The starting design was an 86-residue minibinder whose three helices lay against a DNA recombinase from Erysipelotrichales. All structures and outcomes here were computed, with binding judged from predicted interfaces and never measured.

Target sequence: MTTENSVIVGYARVSSRDQNLDRQIMQLLPLITNERYLFQDKQSGRNFDRPEYQRMKDFLRRGDTLIICSLDRLGRNATEMEKEWKELTDRGIYLRVLDMPILDTKPGQDTMNQLVSKVVFDLLSYIAQMEREKIRERQREGIAAAKKAGRPTGRPRIEFPKNWAEIIKQYESGDITAQKAQQDLNLKPGTFYNLLRRYRKR

Starting binder: MSRRQKRRFLKHFKRLLKIIYDEFAKAFKGDSGLVESFKEIIEEFFKEFKDEVESIDDDSDLLQALLDKIERLDKIFERLLRRARQ

Backbone model:
Amino acid sequence: MTTENSVIVGYARVSSRDQNLDRQIMQLLPLITNERYLFQDKQSGRNFDRPEYQRMKDFLRRGDTLIICSLDRLGRNATEMEKEWKELTDRGIYLRVLDMPILDTKPGQDTMNQLVSKVVFDLLSYIAQMEREKIRERQREGIAAAKKAGRPTGRPRIEFPKNWAEIIKQYESGDITAQKAQQDLNLKPGTFYNLLRRYRKR
Amino acid sequence: MSRRQKRRFLKHFKRLLKIIYDEFAKAFKGDSGLVESFKEIIEEFFKEFKDEVESIDDDSDLLQALLDKIERLDKIFERLLRRARQ
């Protein structure tokens, strides 16, 4: 019904999770209606905003589909992601997230995808609320630099085990559980997750 | 993050897993062994995420953990479906 005039639009940008813009473009191009509907923002300077994202939003119309590689293309934090996701949904724009196909919200989609999307949005909203409460708490306490960027423990950094990369590849692909990975690495859960976060930020 | 914030967040995540389980159980109700296997996977997945969330102090790390965990959940679900078709 509405799909005869609708288009599929792609958006790519550099993010902390994915700095390879070319890989994103290669994933998006086969899926979009026309290559001219690929919008991309490059981080080229400290004052650079995301003008192509805004131009893309102005281009989108009810019934169109936006494809992104990951939810974090919508914003830098949960507050921005929540805002952009809600705006797209309210405008009747369908969202497809390539690393989370379970979130696809196209009309006629599986009931599970619709339910999962609502709950994931609720989880995102809860984190966004925590972000806003943290800002208010800092203002109330008058702590301008209340970062514990230095660690409260002061412990030396634990080095990655020699077999870390091999085991993490299996874990992240879903081949093994976190318990099995921790066992194979001989790590306690807290240490495992601290190292995993450090690894993912590199 | 407070312990209360973590507990409420995990309650919402548990609801997500319940929805996924219920839809899977409905889709494969004729294969009780498969449904039980999926239940065990979901229960372990929640335990994994609970341990991860308990190690997190910063809401930006929690956001990253959520995104990574949803991606991982999708891979586990896809792999289980492939085994069911063999």

The binder's first and third helices covered a largely hydrophobic face of the target, including Val116, Val119, Val120, Leu123 and Ile127. Its second helix and part of its third reached a more polar region around the target's Tyr171, Tyr193 and Arg200. Each step was compared with the reference, the best design up to that point.

## Step 1: F9Y, F13E and E48H

Together, these substitutions were predicted to impair binding severely, leaving no reliable pose. The binder's Phe9 and Phe13 had both rested against the target's Leu123, while Glu48 had hydrogen-bonded to the backbone of the target's Ala178. A charge beside Leu123 was a plausible cause, though none of the substitutions was isolated here.

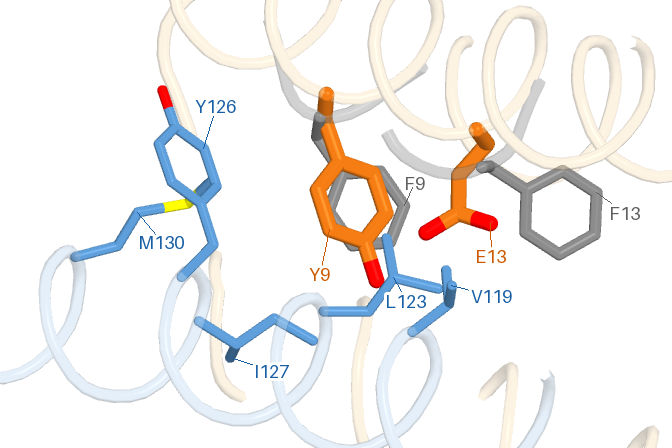
F9Y and F13E overlaid on the earlier pose near Leu123 and Ile127, with old side chains gray, new ones orange and target residues blue. Throughout, dashed lines are the polar contacts of just the one model drawn; some don't hold up in repeat predictions, and the text doesn't count them.

## Step 2: L62P, L63H and F77L

This variant ranked far lower and could not be placed with confidence. All three original residues had touched hydrophobic target side chains: Leu62 and Leu63 shared Ile127, and Phe77 met Met112. Proline may have distorted the third helix, and histidine may have suited the site poorly.

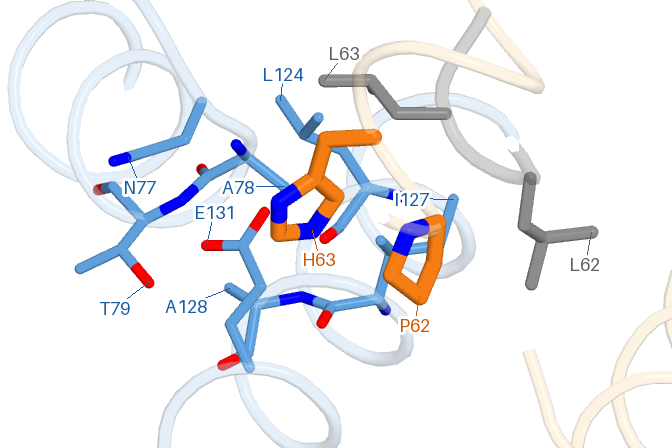
L63H and L62P overlaid on the earlier pose near the target's Ala78 and Ile127.

## Step 3: L16G, E52A and L63A

Another large predicted loss followed, again without a dependable pose. Leu16 had covered the target's Val116, Val119 and Val120, Glu52 had touched Tyr193, and Leu63 had reached Met81 and Ile127. Shrinking all three probably removed too much contact surface.

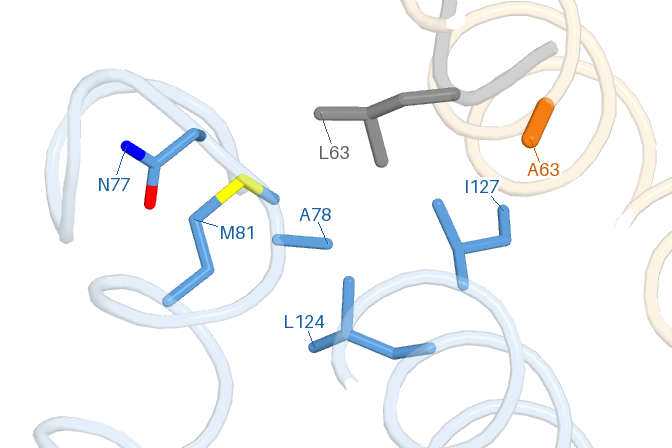
L63A overlaid on the earlier pose near the target's Ala78, Met81 and Ile127.

## Step 4: L63D

Alone, L63D was expected to reduce affinity sharply, and its placement was uncertain. Leucine had nestled among the target's Asn77, Ala78, Met81 and Ile127. Aspartate is costly to bury without a charged partner, and the results with histidine and alanine also fit a need for hydrophobic bulk here.

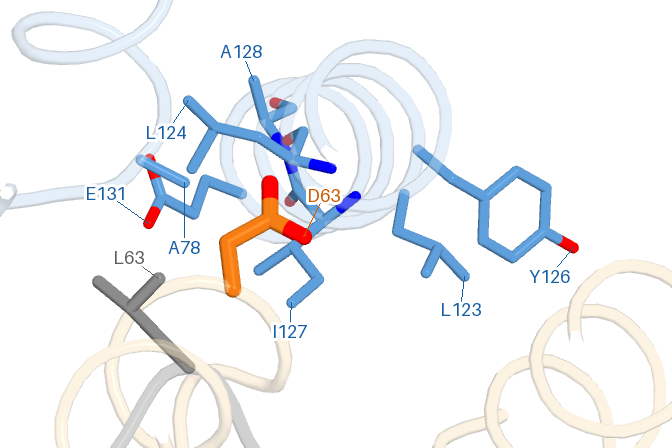
L63D overlaid on the earlier pose near the target's Ala78, Leu124 and Ile127.

## Step 5: E48I, D74P and F77S

The combination ranked far below the reference, with no trustworthy pose. Isoleucine could not reproduce Glu48's side-chain hydrogen bond, and serine offered little to replace Phe77 against the target's Met112. Proline at 74, where aspartate had touched the target's Pro101, may also have disrupted the helix.

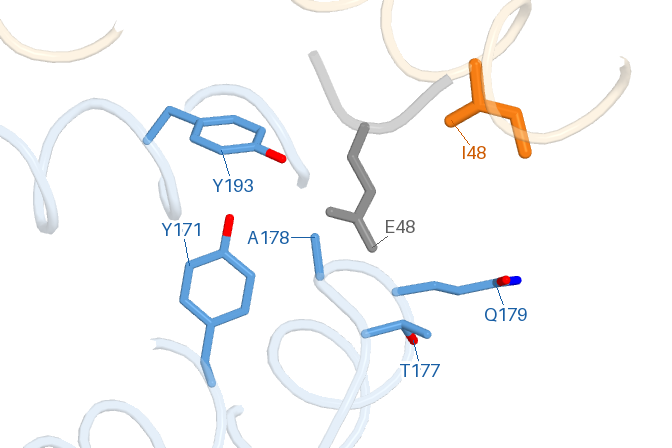
E48I overlaid on the earlier pose near the target's Thr177 and Ala178.

## Step 6: R8F

R8F left predicted binding about the same and was not kept. Phenylalanine leaned against the target's Tyr126 as arginine had, so an aromatic partner offered no evident advantage. Elsewhere, the binder's Phe13 lost contact with Leu123, and its Leu67 with Met81.

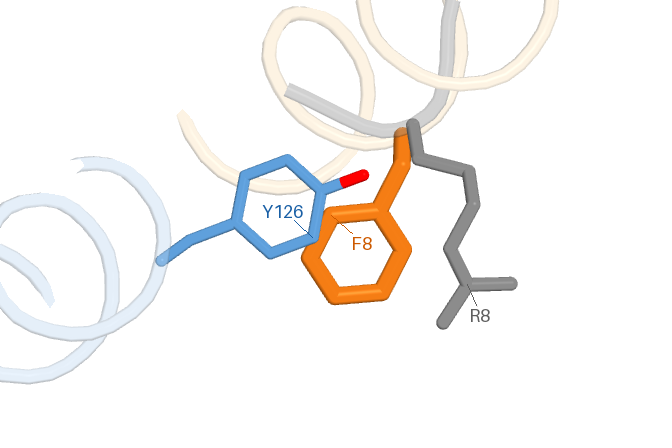
R8F beside the target's Tyr126.

## Step 7: Q64F

Q64F was predicted to improve binding and became the reference. Glutamine had touched the target's Arg17, whereas phenylalanine settled against Tyr193, Leu196, Arg197 and Arg200. An aromatic ring suits such surroundings, since it can lie against both hydrophobic groups and arginine side chains, and this probably explained the gain. The binder's second helix also exchanged some contacts, gaining hydrogen bonds to the target's Gln179 and Gln182.

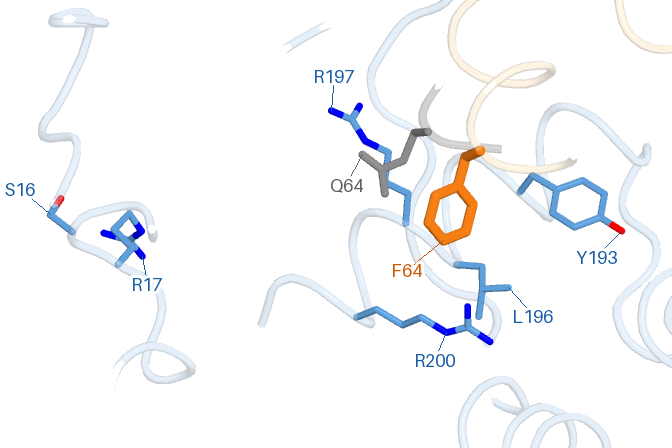
Q64F with the target's Arg17, Tyr193, Leu196, Arg197 and Arg200.

## Step 8: R8E, D59P and E71R

These three brought a predicted gain and joined Phe64 in the new reference. The binder's Glu71 had formed a salt bridge with the target's Arg200 but sat near the like-charged Asp99. Arg71 reversed that arrangement, pairing with Asp99 and touching Met100 while lying near Arg200.

Pro59, at the start of the third helix where proline is readily accommodated, added contact with the target's Lys134, and neighboring Asp58 regained a salt bridge to that lysine. Glu8 still touched Tyr126. No single substitution could be credited.

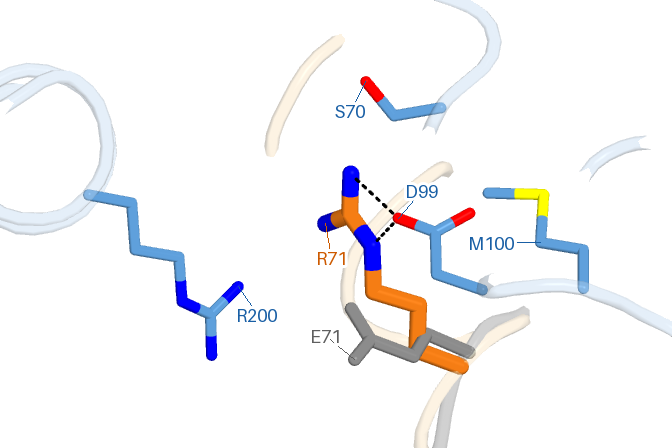
E71R among the target's Asp99, Met100 and Arg200.

## Step 9: L67F

The ranking hardly moved with L67F, so leucine stayed. Phenylalanine retained contact with the target's Leu71 and Met100 and also reached Met81. This hydrophobic site apparently accepted either side chain without rewarding the larger one.

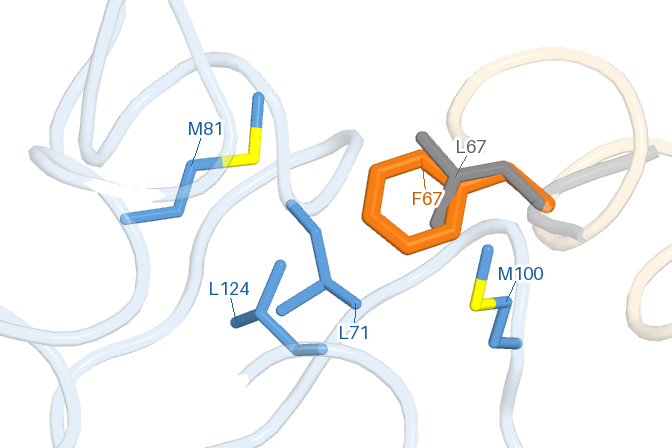
L67F beside the target's Leu71, Met81 and Met100.

## Step 10: E48H

E48H made no clear difference to predicted binding and was set aside. Glutamate had hydrogen-bonded to the backbone of the target's Ala178 and Gln179, while histidine bonded only to Gln179. This tolerance suggested that the loss in step 1 came from the substitutions in the first helix, although the reference had since changed.

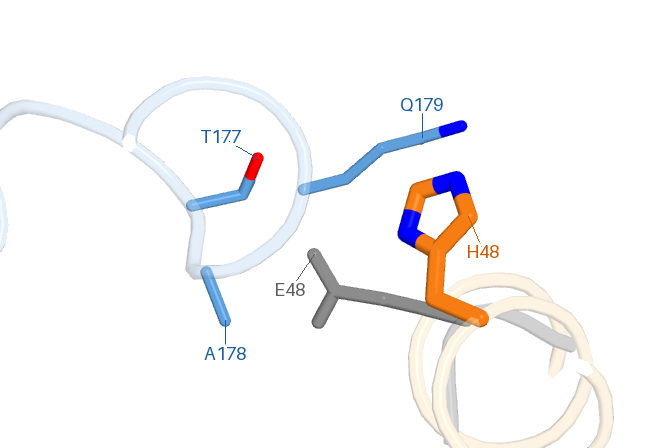
E48H beside the target's Ala178 and Gln179.

## Step 11: E8R, I70V and R72K

This trio ranked level with the reference, which was retained. Arg8 only grazed the target's Tyr126, Val70 kept Met100 but lost Val120, and Lys72 held its hydrogen bond to Tyr171 but not the one to Ile176. Those lost contacts seemed dispensable, as did the negative charge at position 8.

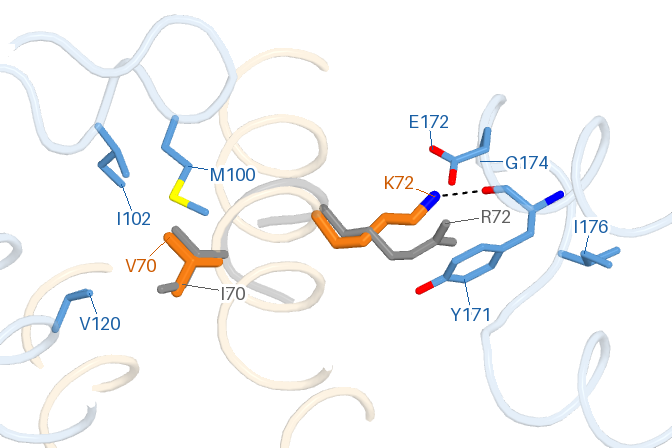
R72K and I70V with the target's Met100, Val120, Tyr171 and Ile176.

## Step 12: F13K

A large predicted loss came with F13K. Phenylalanine had touched the target's Leu123, but lysine found no lasting partner, and the binder's Gln5, Phe9 and Leu16 each lost a contact too. Because the Leu123 contact had vanished harmlessly in step 6, the likelier problem was a charge unsettling the first helix. That reading also fit the glutamate in step 1.

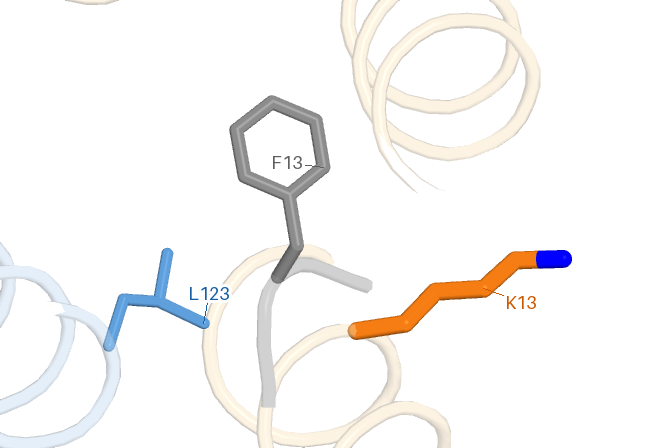
F13K near the target's Leu123.

## Step 13: L16R, I70F and R79D

This set was expected to reduce affinity and was dropped. Arg16 formed a salt bridge with the target's Asp122 but gave up leucine's contacts with Val116 and Val120. Phe70 added Leu123 to its partners, while Asp79 lost arginine's faint contact with Ser173. The salt bridge may have been poor compensation for uncovering the valines, though crowding by Phe70 could also have contributed.

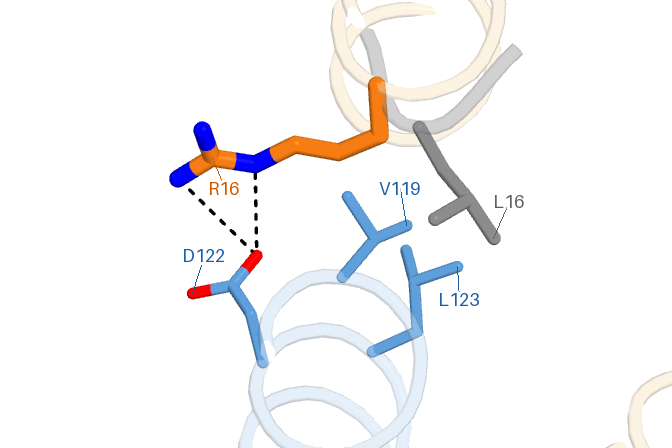
L16R with the target's Val119, Asp122 and Leu123, the old binder overlaid on the new pose.

## Step 14: Q5R

Predicted binding was essentially unchanged by Q5R, and glutamine remained. Arginine kept contact with the target's Met130 and added a hydrogen bond to Gln129 and a salt bridge with Glu133. Competition from water may have limited the value of these bonds.

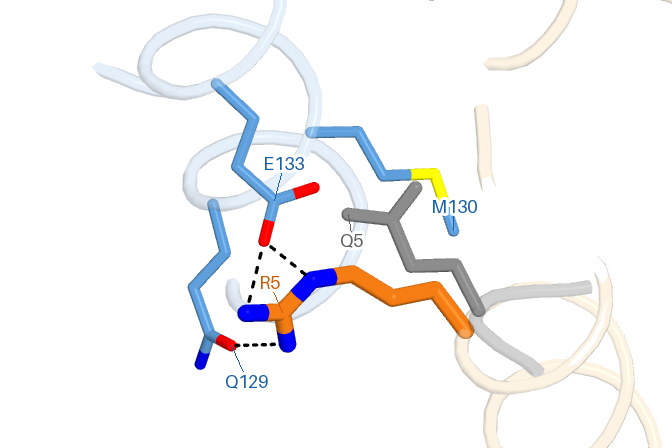
Q5R beside the target's Gln129, Met130 and Glu133.

## Step 15: R15K, D57E and D61E

These charge-preserving substitutions ranked about the same and were not adopted. Lys15 still touched the target's Val119, and position 57 remained without a stable partner. Glu61 traded aspartate's salt bridge with the target's Arg155 for a hydrogen bond to Asn194, apparently an even exchange.

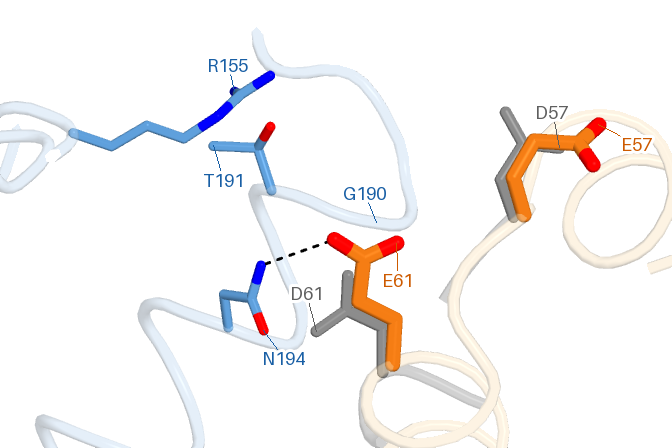
D61E and D57E with the target's Arg155, Gly190 and Asn194.

## Step 16: D74E

D74E gave neither a clear predicted gain nor a loss, leaving the reference in place. The longer side chain still touched the target's Pro101 and now hydrogen-bonded to the backbone of Ile102. The contacts did not explain why that added so little.

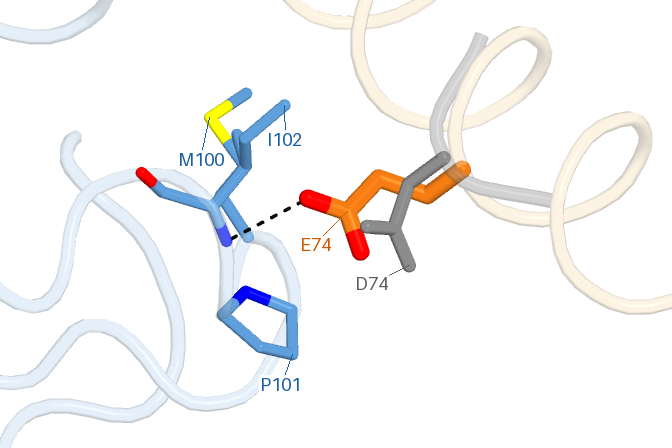
D74E beside the target's Pro101 and Ile102.

## Step 17: A65M

With A65M the ranking again held steady, and alanine stayed. Both residues touched the target's Tyr193, so methionine's extra length found no new partner, although nearby contacts shifted.

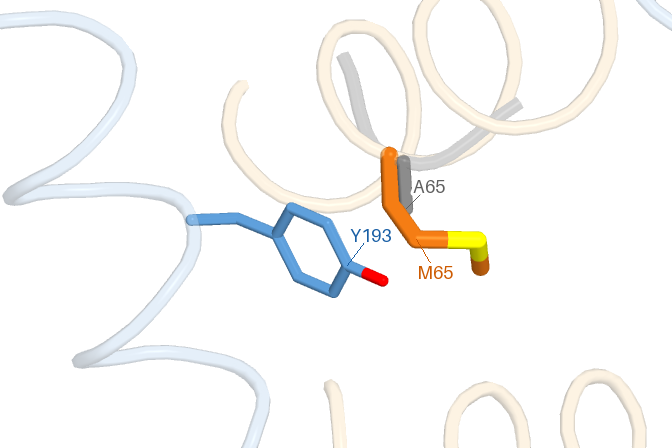
A65M beside the target's Tyr193.

## What the target wanted

The best design was the reference from step 8, carrying R8E, D59P, Q64F and E71R. It ranked higher than the start and had a confidently predicted interface.

Final binder: MSRRQKREFLKHFKRLLKIIYDEFAKAFKGDSGLVESFKEIIEEFFKEFKDEVESIDDPSDLLFALLDKIRRLDKIFERLLRRARQ

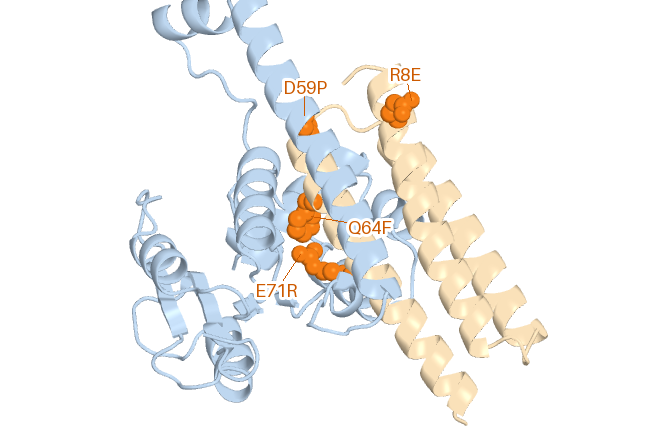
The final complex, with the target pale blue, the binder pale orange and the side chains that differ from the start as orange spheres.

The predictions favored hydrophobic side chains over the target's face from Val116 to Ile127 and beside Met81. The clearest evidence was for the binder's Phe13 and Leu63, with Phe9, Leu16 and Leu62 implicated only in combinations. They also favored an aromatic ring at 64 against the target's Tyr193 and Leu196 and, as a group, Glu8, Pro59 and an Arg71 facing the target's Asp99.

Binder positions 5, 8, 48 and 74 tolerated alternatives, and extra bulk at 65 or 67 brought no predicted benefit. The predictions argued against charges at 13 or 63 and, less directly, against shrinking the interface leucines or placing proline inside the third helix. New polar bonds mattered less than keeping the hydrophobic face covered.